The surface this binder covers is a greasy hollow with a polar rim. Aromatic and aliphatic side chains line the hollow, loops rich in glycine and proline edge it, and charged residues of both signs stand around it. The target is a peptidyl-prolyl cis-trans isomerase, an enzyme that speeds the flipping of the peptide bond before proline. The binder is a nanobody, a single antibody domain that reaches its target through three variable loops, CDR1, CDR2 and CDR3. Every structure and every outcome told here was computed, and none was measured.

Target sequence: MSFGQRDYDRTKPEIDFPGETPPTELVVEDLIEGSGPAVEAGSRVQVHYVGVAWSTGEEFDASWNRGTPLPLTVGVGQVIAGWDQGLLGMKVGGRRRLEIPPHLGYGARGAGSAIGPNETLIFVCDLVSVD

Starting nanobody sequence: QVQLVESGGGSVQAGGSLRLSCAASGRTFIINYMAWFRQAPGKERENVAVIDIRDGSTYYAESVKGRFTISRDNAKNTVYLQMNSLKPEDTAVYYCAAAYRLARNIGSPRSYAYWGQGTQVTVSS

This is the structural model for those sequences.
């Protein structure tokens, strides 16, 4: 017997092109408000996301391209600080835009070839589930 | 989830070599970094080496540079630590660890979501 697993039924979002001046602090904007349990520090979550670099507008990563959300524990340093801070208070089923200045992202070091030094990041994150 | 199993630990005299292995299984496509940490009795767990499994970049603790080499066999989802010119100070439990794609502080144990059970390395003088 197979049960229909509840597929996440939203699709990969488009990220609006940013303005000319990147933010100096974390910017958090709910695009879709969820109605499930809210994220707290220590919450174990599954998150779909797409990320683009502010300076180029180019996508550097997306869980949608892999077909499965990223599991993580929020607020414990498993991911960049912009996520640890920016996901707090999200509710299941919600979609949130994050604009993450470099000090809450990858700083002066960057990450690989896709994220250069002092890069501002834009994510759109879907909270798929909270354990 | 992801499971990590270490092997290759043991006892060796100073100046000797050992090779540790860490086999990863499960949902390994969510992992971007694999690393070796070690913990000697009474000390905090410390990073030894990290490999970025996307581009092969490696990072080493200063105390092991030139002696230890981290490498990966992509076909086997296995990471190795070749330890040469071993010293009594290298005696510790060695742990394999794995971190997600969005990790930043790859030298910190808190960035790692998955851990093996550890393998003992003992270097006698």
């Amino acid at each position: 017997m197979s049960f229909g697993q509840r597929d996440y039924d939203r699709t990969k979002p488009e990220i609006d092109f940013p303005g000319e001046t990147p933010p100096t602090e974390l910017v958090v904007e709910d695009l879709i408000e969820g109605s499930g349990p809210a994220v707290e520090a220590g919450s174990r979550v599954q998150v779909h996301y797409v990320g683009v670099a502010w300076s180029t507008g180019e996508e550097f990563d997306a869980s949608w391209n892999r077909g499965t959300p990223l599991p993580l524990t929020v607020g414990v340093g498993q991911v960049i600080a912009g996520w640890d801070q920016g996901l707090l208070g999200m509710k299941v089923g919600g979609r949130r835009r994050l604009e993450i200045p470099p000090h809450l992202g990858y700083g002066a070091r960057g990450a690989g070839s896709a994220i250069g030094p002092n890069e501002t990041l834009i994510f759109v994150c879907d909270l798929v589930s909270v354990d | 989830q992801v499971q990590l199993v270490e092997s290759g630990g043991g006892s060796v005299q100073a100046g000797g070599s050992l090779r540790l292995s860490c086999a990863a299984s499960g949902r390994t496509f969510i992992i971007n970094y694999m690393a070796w940490f070690r913990q000697a009795p009474g000390k905090e767990r410390e990073n030894v080496a990290v490999i970025d499994i996307r581009d092969g970049s490696t990072y080493y603790a200063e105390s092991v540079k030139g002696r230890f080499t981290i490498s990966r066999d992509n076909a086997k989802n296995t990471v190795y630590l070749q330890m040469n010119s071993l010293k009594p100070e290298d005696t510790a439990v060695y742990y394999c660890a794995a971190a997600y794609r969005l990790a930043r502080n790859i030298g910190s144990p808190r960035s790692y979501a998955y851990w093996g059970q550890g393998t003992q390395v003992t270097v006698s003088s």

Residues are numbered sequentially along each chain. In the starting model, CDR3 did most of the work. The binder's Leu102 sat in the hollow among the target's Tyr49, Leu70, Val79, Trp83 and Phe123, and its backbone paired with that of the target's Ile80. Beside it, the binder's Tyr100 lay against the target's Leu70, Pro71 and Leu72, while the binder's Arg101 formed a salt bridge with the target's Asp61. CDR1 added lighter contacts, among them the binder's Arg27 with the target's Thr68. Each trial below altered the best design reached so far, called the current lead.

## Trial 1: glutamate in place of Ala113

This swap near the end of CDR3 put an acidic side chain where there had been a methyl group. Predicted affinity rose by a large margin over the starting design, and the glutamate was carried forward in a new current lead. Ala113 had only grazed the target's Gln78; Glu113 formed a salt bridge with the target's Arg44 and a hydrogen bond to Gln78. The likely reason is charge, since an acid now faced a base. Contacts also shifted elsewhere: the binder's Leu102 gained packing on the target's Ile80, while the binder's Phe29 and Ile30 lost theirs on the target's Thr68 and Pro71.

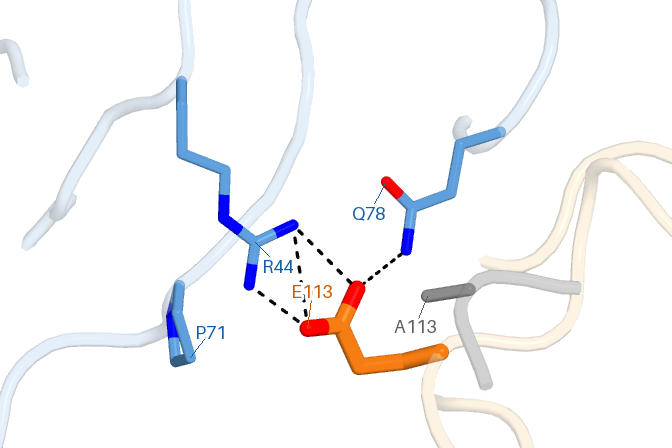
Glutamate in place of Ala113, near the target's Arg44, Pro71 and Gln78, with the old side chain in gray, the new one in orange and the target's residues in blue. Each close-up shows one of several predicted models, with close polar atoms joined by dashes; a bond that most other predictions lack is treated as absent in the text.

## Trial 2: lysine in place of Arg104

The swap kept a positive charge in CDR3 but changed the group that carries it. Against the current lead, computed binding went down plainly, and Arg104 stayed. In that lead, the arginine's side chain made a salt bridge with the target's Asp84 and a hydrogen bond to the backbone of the target's Val79, and it packed on Gly77, Val79 and Ala81. Lysine still packed on the target's Gly77 and Val79, and now on Ile80, and the backbone pairing with Gln78 survived. The salt bridge and the side chain's hydrogen bond did not. Their loss probably outweighed two hydrogen bonds gained by the binder's Ser111, to the backbone of the target's Gly77 and Gln78.

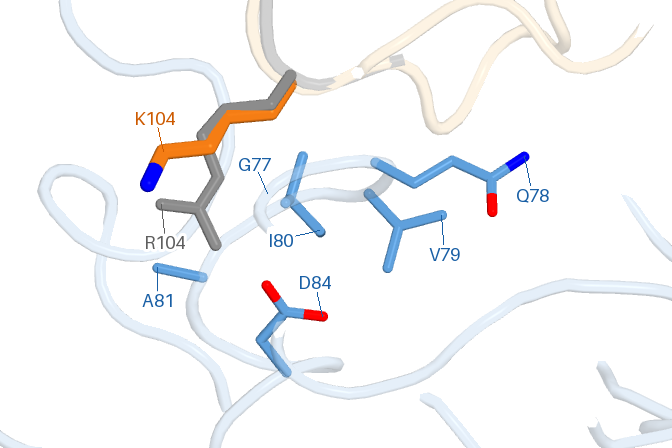
Lysine in place of Arg104, beside the target's Gly77, Gln78, Val79, Ile80, Ala81 and Asp84.

## Trial 3: tyrosine in place of Leu102

Here the residue in the hollow became larger, aromatic and partly polar. Predicted binding was far weaker than the current lead's, so Leu102 was retained. The leucine had packed on the target's Tyr49, Val79, Ile80, Trp83 and Phe123, with its backbone bonded to that of Ile80. For the tyrosine variant the model settled on no trustworthy placement, so its own contacts cannot be read. A plausible reason is size: the bulkier ring may not fit the space that leucine filled.

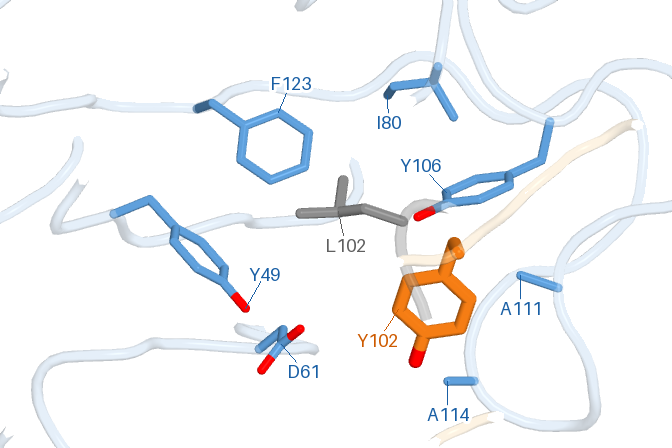
Tyrosine in place of Leu102, laid onto the earlier design's pose, with the target's Tyr49, Ile80, Tyr106 and Phe123 among the residues drawn.

## Trial 4: lysine in place of Arg54

This swap, in CDR2, exchanged one basic side chain for another. It brought a plain rise in predicted affinity, and Lys54 joined Glu113 in the new current lead. Neither the arginine nor the lysine held a steady contact with the target, and the one change listed elsewhere was a loss, the binder's Arg27 no longer packing on the target's Thr68. The contacts therefore do not explain the gain.

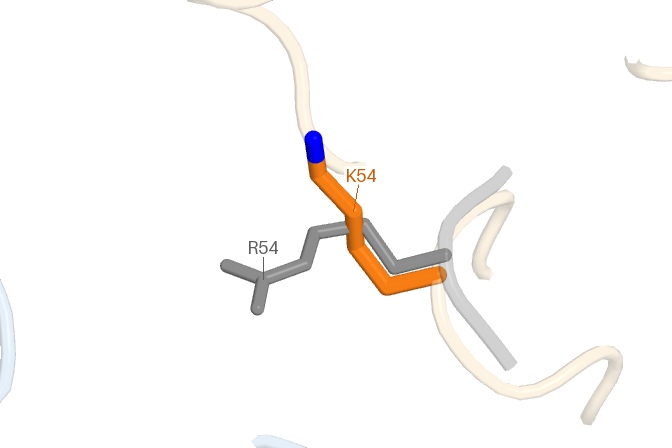
Lysine in place of Arg54, where no target residue lies close enough to be drawn.

## Trial 5: phenylalanine in place of Gly107

At this CDR3 position the smallest residue gave way to a large aromatic one. Predicted affinity was essentially unchanged, and the current lead kept its glycine. Neither residue had a steady contact with the target. That fits the flat result: in the model, this part of the loop seems to lie away from the interface.

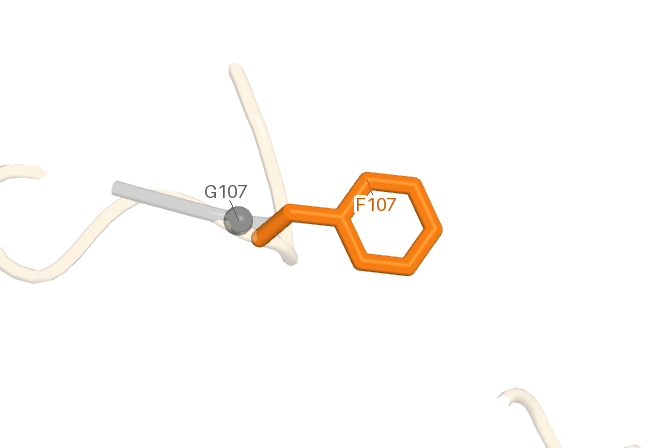
Phenylalanine in place of Gly107, where no target residue lies close enough to be drawn.

## Trial 6: leucine in place of Arg104

Position 104 was altered again, this time to an uncharged, greasy side chain. Computed binding went down sharply, and the arginine remained in the current lead. It was still making its salt bridge with the target's Asp84 and its hydrogen bond to the backbone of the target's Val79, while packing on Gly77, Val79, Ile80 and Ala81. The leucine variant had no reliable modelled position. Leucine can offer neither a charge nor a side-chain hydrogen bond, which probably accounts for much of the fall.

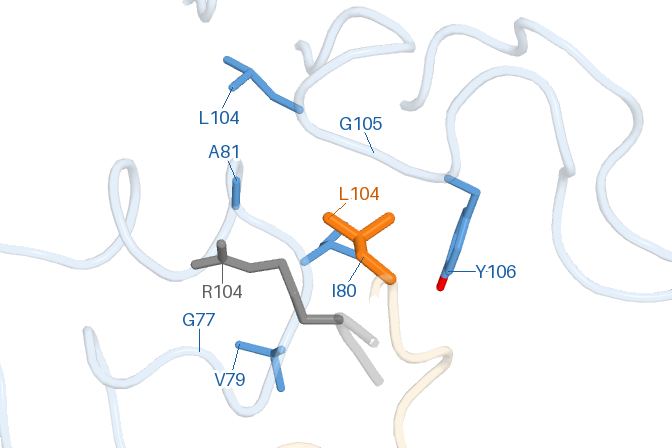
Leucine in place of the binder's Arg104, laid onto the earlier design's pose, near the target's Gly77, Val79, Ile80 and Ala81.

## Trial 7: lysine in place of Tyr33, tryptophan in place of Tyr100, phenylalanine in place of Leu102

Three swaps came together, one in CDR1 and two in CDR3. Against the current lead, predicted binding was much weaker, and none of them was kept. Tyr33 had only brushed the target's Ala111. Tyr100 had packed on the target's Leu70 and Pro71, its side chain hydrogen-bonded to the backbone of Pro71, and Leu102 had filled the hollow. The model placed none of the three newcomers with confidence. Two well-used contact residues were enlarged at once, which may have crowded the site, but the trial cannot say which swap did the harm.

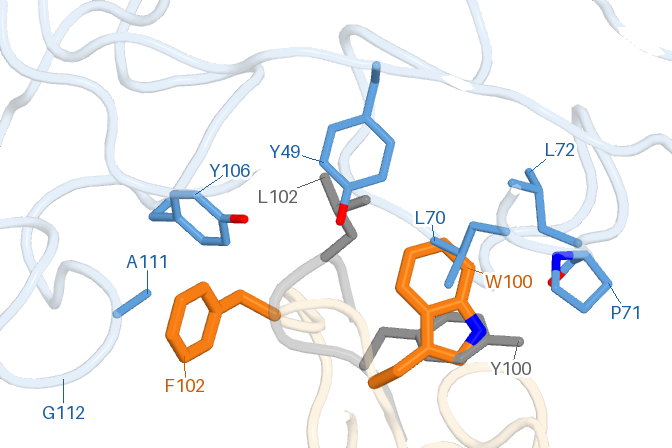
Tryptophan in place of Tyr100 and phenylalanine in place of Leu102, laid onto the earlier design's pose, near the target's Tyr49, Leu70, Pro71 and Tyr106.

## Trial 8: glutamine in place of Glu113

Glutamine is close to glutamate in size and shape but carries no charge. Predicted affinity fell heavily, and the current lead kept Glu113. The glutamate had held its salt bridge with the target's Arg44 and its hydrogen bond to the target's Gln78; the glutamine merely packed on Gln78. With size nearly constant, the missing negative charge is the likeliest cause.

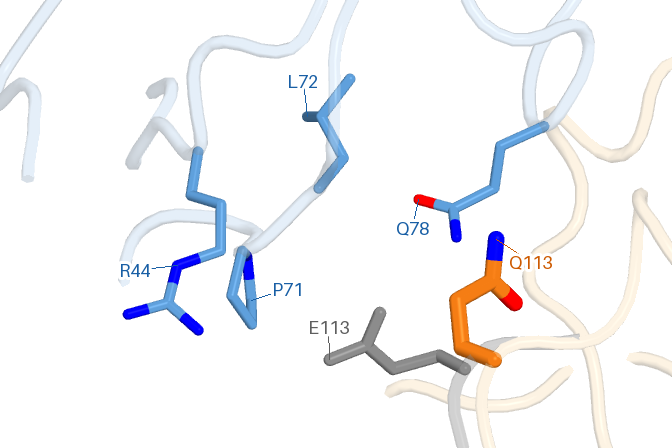
Glutamine in place of Glu113, near the target's Arg44, Pro71, Leu72 and Gln78.

## Trial 9: arginine in place of Tyr114

Next to Glu113, an aromatic residue became a long, charged one. The result was a large drop in predicted binding, and Tyr114 stayed in the current lead. The tyrosine had made only marginal contact with the target's Pro71, and the arginine could not be placed with confidence. So slight a contact does not by itself explain so large a loss.

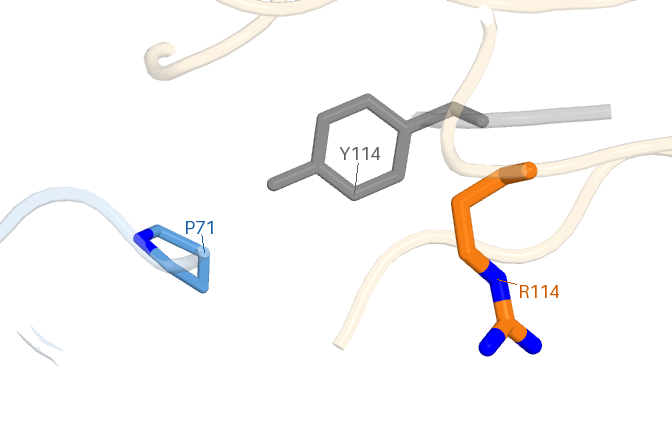
Arginine in place of Tyr114, near the target's Pro71.

## Trial 10: tyrosine in place of Arg101

This swap removed a positive charge from CDR3 and supplied an aromatic ring. Predicted affinity neither rose nor fell noticeably, and the current lead kept Arg101. The arginine had packed on the target's Phe60 and formed a salt bridge with the target's Asp61. The tyrosine gave up that salt bridge but packed on the target's Phe60, Tyr106, Ala111 and Ile115, and its side chain bonded to the backbone of Ala111. The binder's backbone bond to Tyr106 persisted. Wider packing may have offset the lost charge pairing.

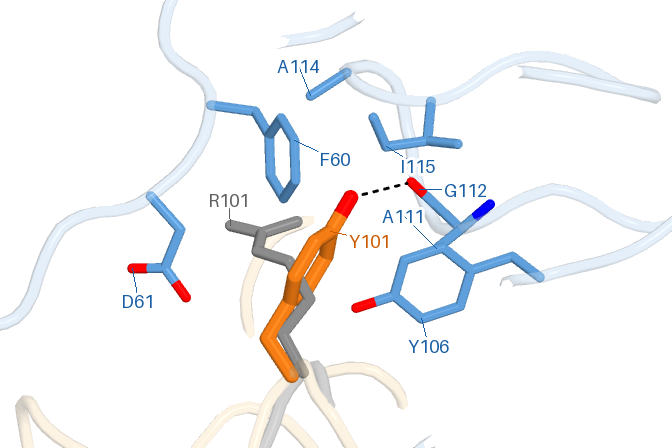
Tyrosine in place of Arg101, among the target's Phe60, Asp61, Tyr106, Ala111 and Ile115.

## Trial 11: tryptophan in place of Arg101, tryptophan in place of Ala103, phenylalanine in place of Arg104

Three neighbouring CDR3 residues became large aromatics together. Computed binding went far down, and the current lead was left as it was. The swaps removed Arg101, with its salt bridge to the target's Asp61, and Arg104, with its salt bridge to the target's Asp84. Ala103 had only touched the edges of the target's Gln78, Val79, Ile80 and Tyr106. No new side chain had a dependable placement. Loss of charge and added bulk are both reasonable suspects, and the trial does not separate them.

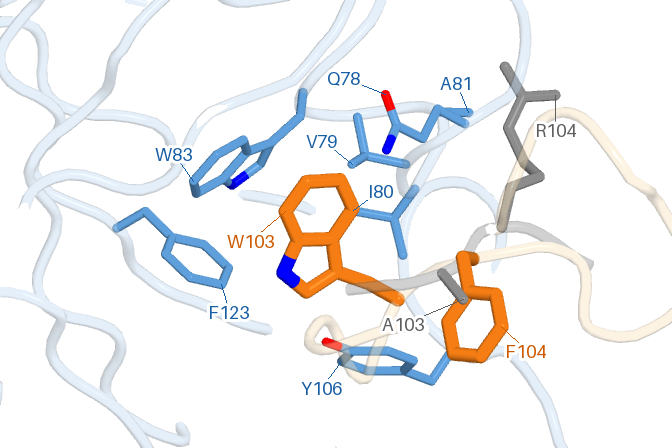
Tryptophan in place of Ala103 and phenylalanine in place of Arg104, laid onto the earlier design's pose, near the target's Gln78, Val79, Ile80 and Trp83.

## Trial 12: threonine in place of Phe29, aspartate in place of Asn32, glycine in place of Ala99

Two of these swaps fell in CDR1 and one at the start of CDR3. Together they made predicted binding plainly stronger, and all three went forward in the new current lead, alongside Glu113 and Lys54. The contacts offer little explanation. Phe29 had packed on the target's Arg66, which Thr29 scarcely reached. Asn32 had no steady contact, while Asp32 came near the target's Asp61, a like charge. Position 99 touched nothing steadily before or after, and the binder's Arg101 lost its salt bridge with Asp61. The credit belongs to the set, not to any one member.

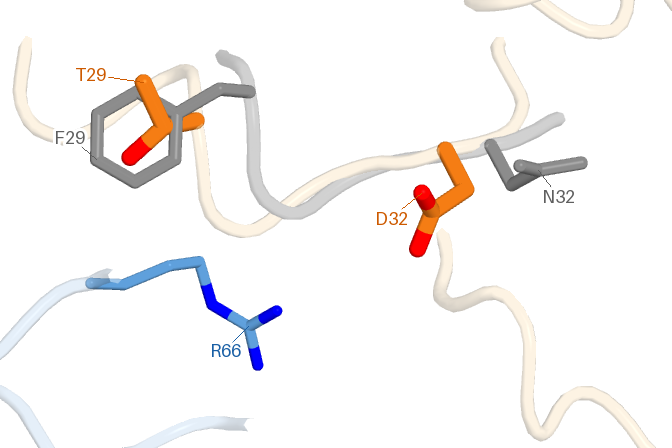
Threonine in place of Phe29 and aspartate in place of Asn32, near the target's Arg66.

## Trial 13: valine in place of Tyr100

A small aliphatic side chain replaced the tyrosine at the rim of the hollow. Predicted affinity dropped steeply below the current lead's, and Tyr100 stayed. Valine still packed on the target's Leu70, but the side-chain hydrogen bond to the backbone of the target's Pro71 was gone, as was the binder's Arg101 packing on the target's Ala111. Valine has no polar group to make that bond, which is a likely part of the cost.

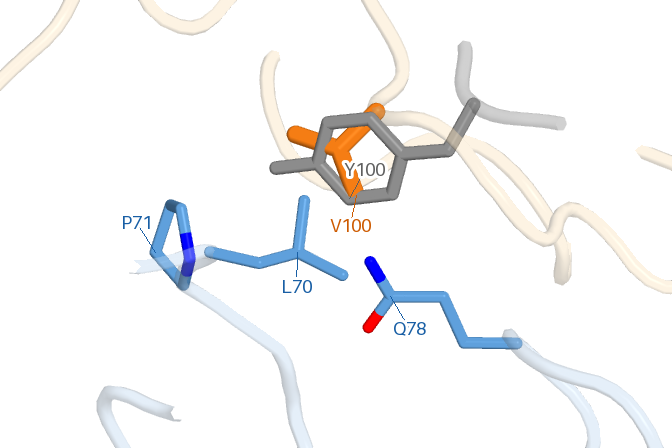
Valine in place of Tyr100, near the target's Leu70, Pro71 and Gln78.

## Trial 14: glycine in place of Tyr100

The same position now lost its side chain altogether. Once more predicted binding was far weaker, and the current lead did not change. Glycine hardly met the target's Leu70 and could not replace the hydrogen bond to the backbone of Pro71. New contacts in CDR1, from the binder's Arg27 to the target's Gln46 and from the binder's Ile30 to Pro71, did not make up the difference. Losing both the ring and its polar group probably explains the fall.

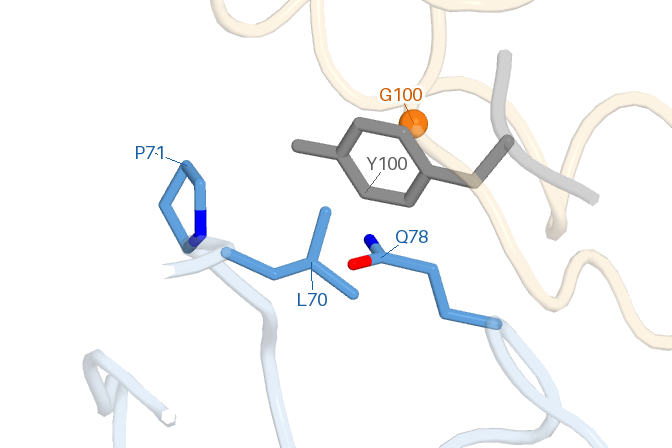
Glycine in place of Tyr100, near the target's Leu70, Pro71 and Gln78.

## Trial 15: glutamine in place of Glu113

This swap had been tried before, but now it was made in the later lead. Computed binding went down again, plainly though less severely than the first time, and Glu113 was kept. The salt bridge with the target's Arg44 and the hydrogen bond to the target's Gln78 gave way to simple packing on Gln78, and the binder's Ser111 lost its bond to the backbone of Gln78. The missing charge is again the simplest explanation.

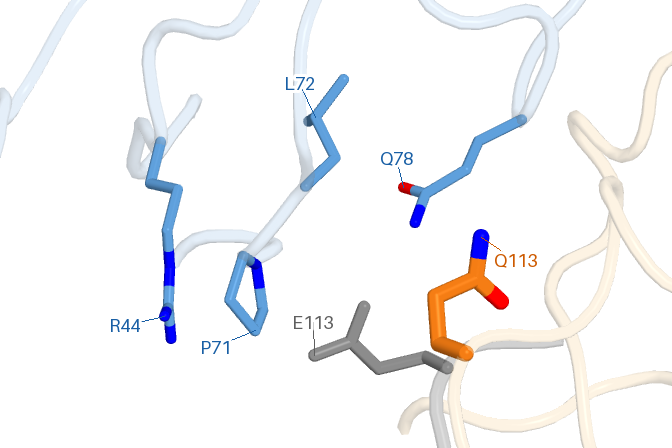
Glutamine in place of Glu113 in the later lead, near the target's Arg44, Pro71, Leu72 and Gln78.

## The final design

The best design was the one formed in Trial 12. It differs from the start by Thr29, Asp32, Lys54, Gly99 and Glu113, and its predicted affinity is far higher.

Final nanobody sequence: QVQLVESGGGSVQAGGSLRLSCAASGRTTIIDYMAWFRQAPGKERENVAVIDIKDGSTYYAESVKGRFTISRDNAKNTVYLQMNSLKPEDTAVYYCAAGYRLARNIGSPRSYEYWGQGTQVTVSS

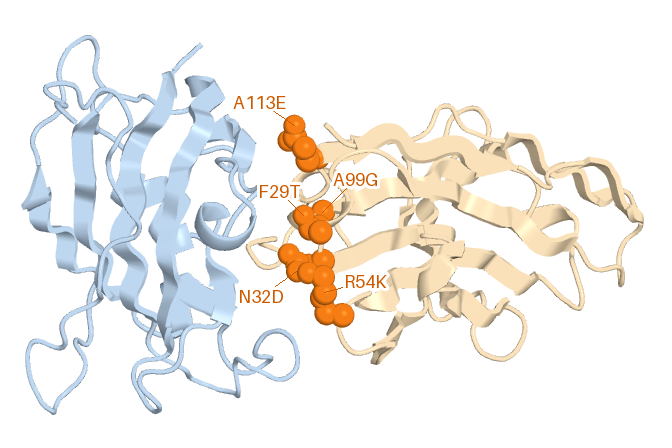
The whole final complex, with the target in pale blue, the binder in pale orange and the side chains that differ from the start as orange spheres.

## What this target wants from a binder

The predictions favor a binder whose CDR3 carries the interface. In the hollow formed by the target's Tyr49, Val79, Ile80, Trp83 and Phe123, they favor leucine at position 102; tyrosine there was strongly disfavored, and phenylalanine appeared only in a losing set. At position 100 they favor tyrosine, which combines packing on the target's Leu70 with a hydrogen bond to the backbone of Pro71. Valine and glycine both fell far short, while tryptophan was never tested alone.

Charge matters at two places. Position 104 calls for arginine, facing the target's Asp84 and Val79: lysine was worse and leucine much worse. Position 113 calls for an acid to meet the target's Arg44, since both alanine and glutamine were predicted to bind less well than glutamate. Position 101 looks more forgiving, as tyrosine matched arginine there.

Some preferences lack a clear contact to explain them. Lysine is favored at 54 and tyrosine at 114, and the gain from Thr29, Asp32 and Gly99 is known only for the three together. Position 107 seemed indifferent to a large aromatic. What the predictions advise against is removing the charges at 104 and 113, stripping the tyrosine from 100, or putting tyrosine in leucine's place at 102. They also give no support to enlarging several CDR3 contact residues at once.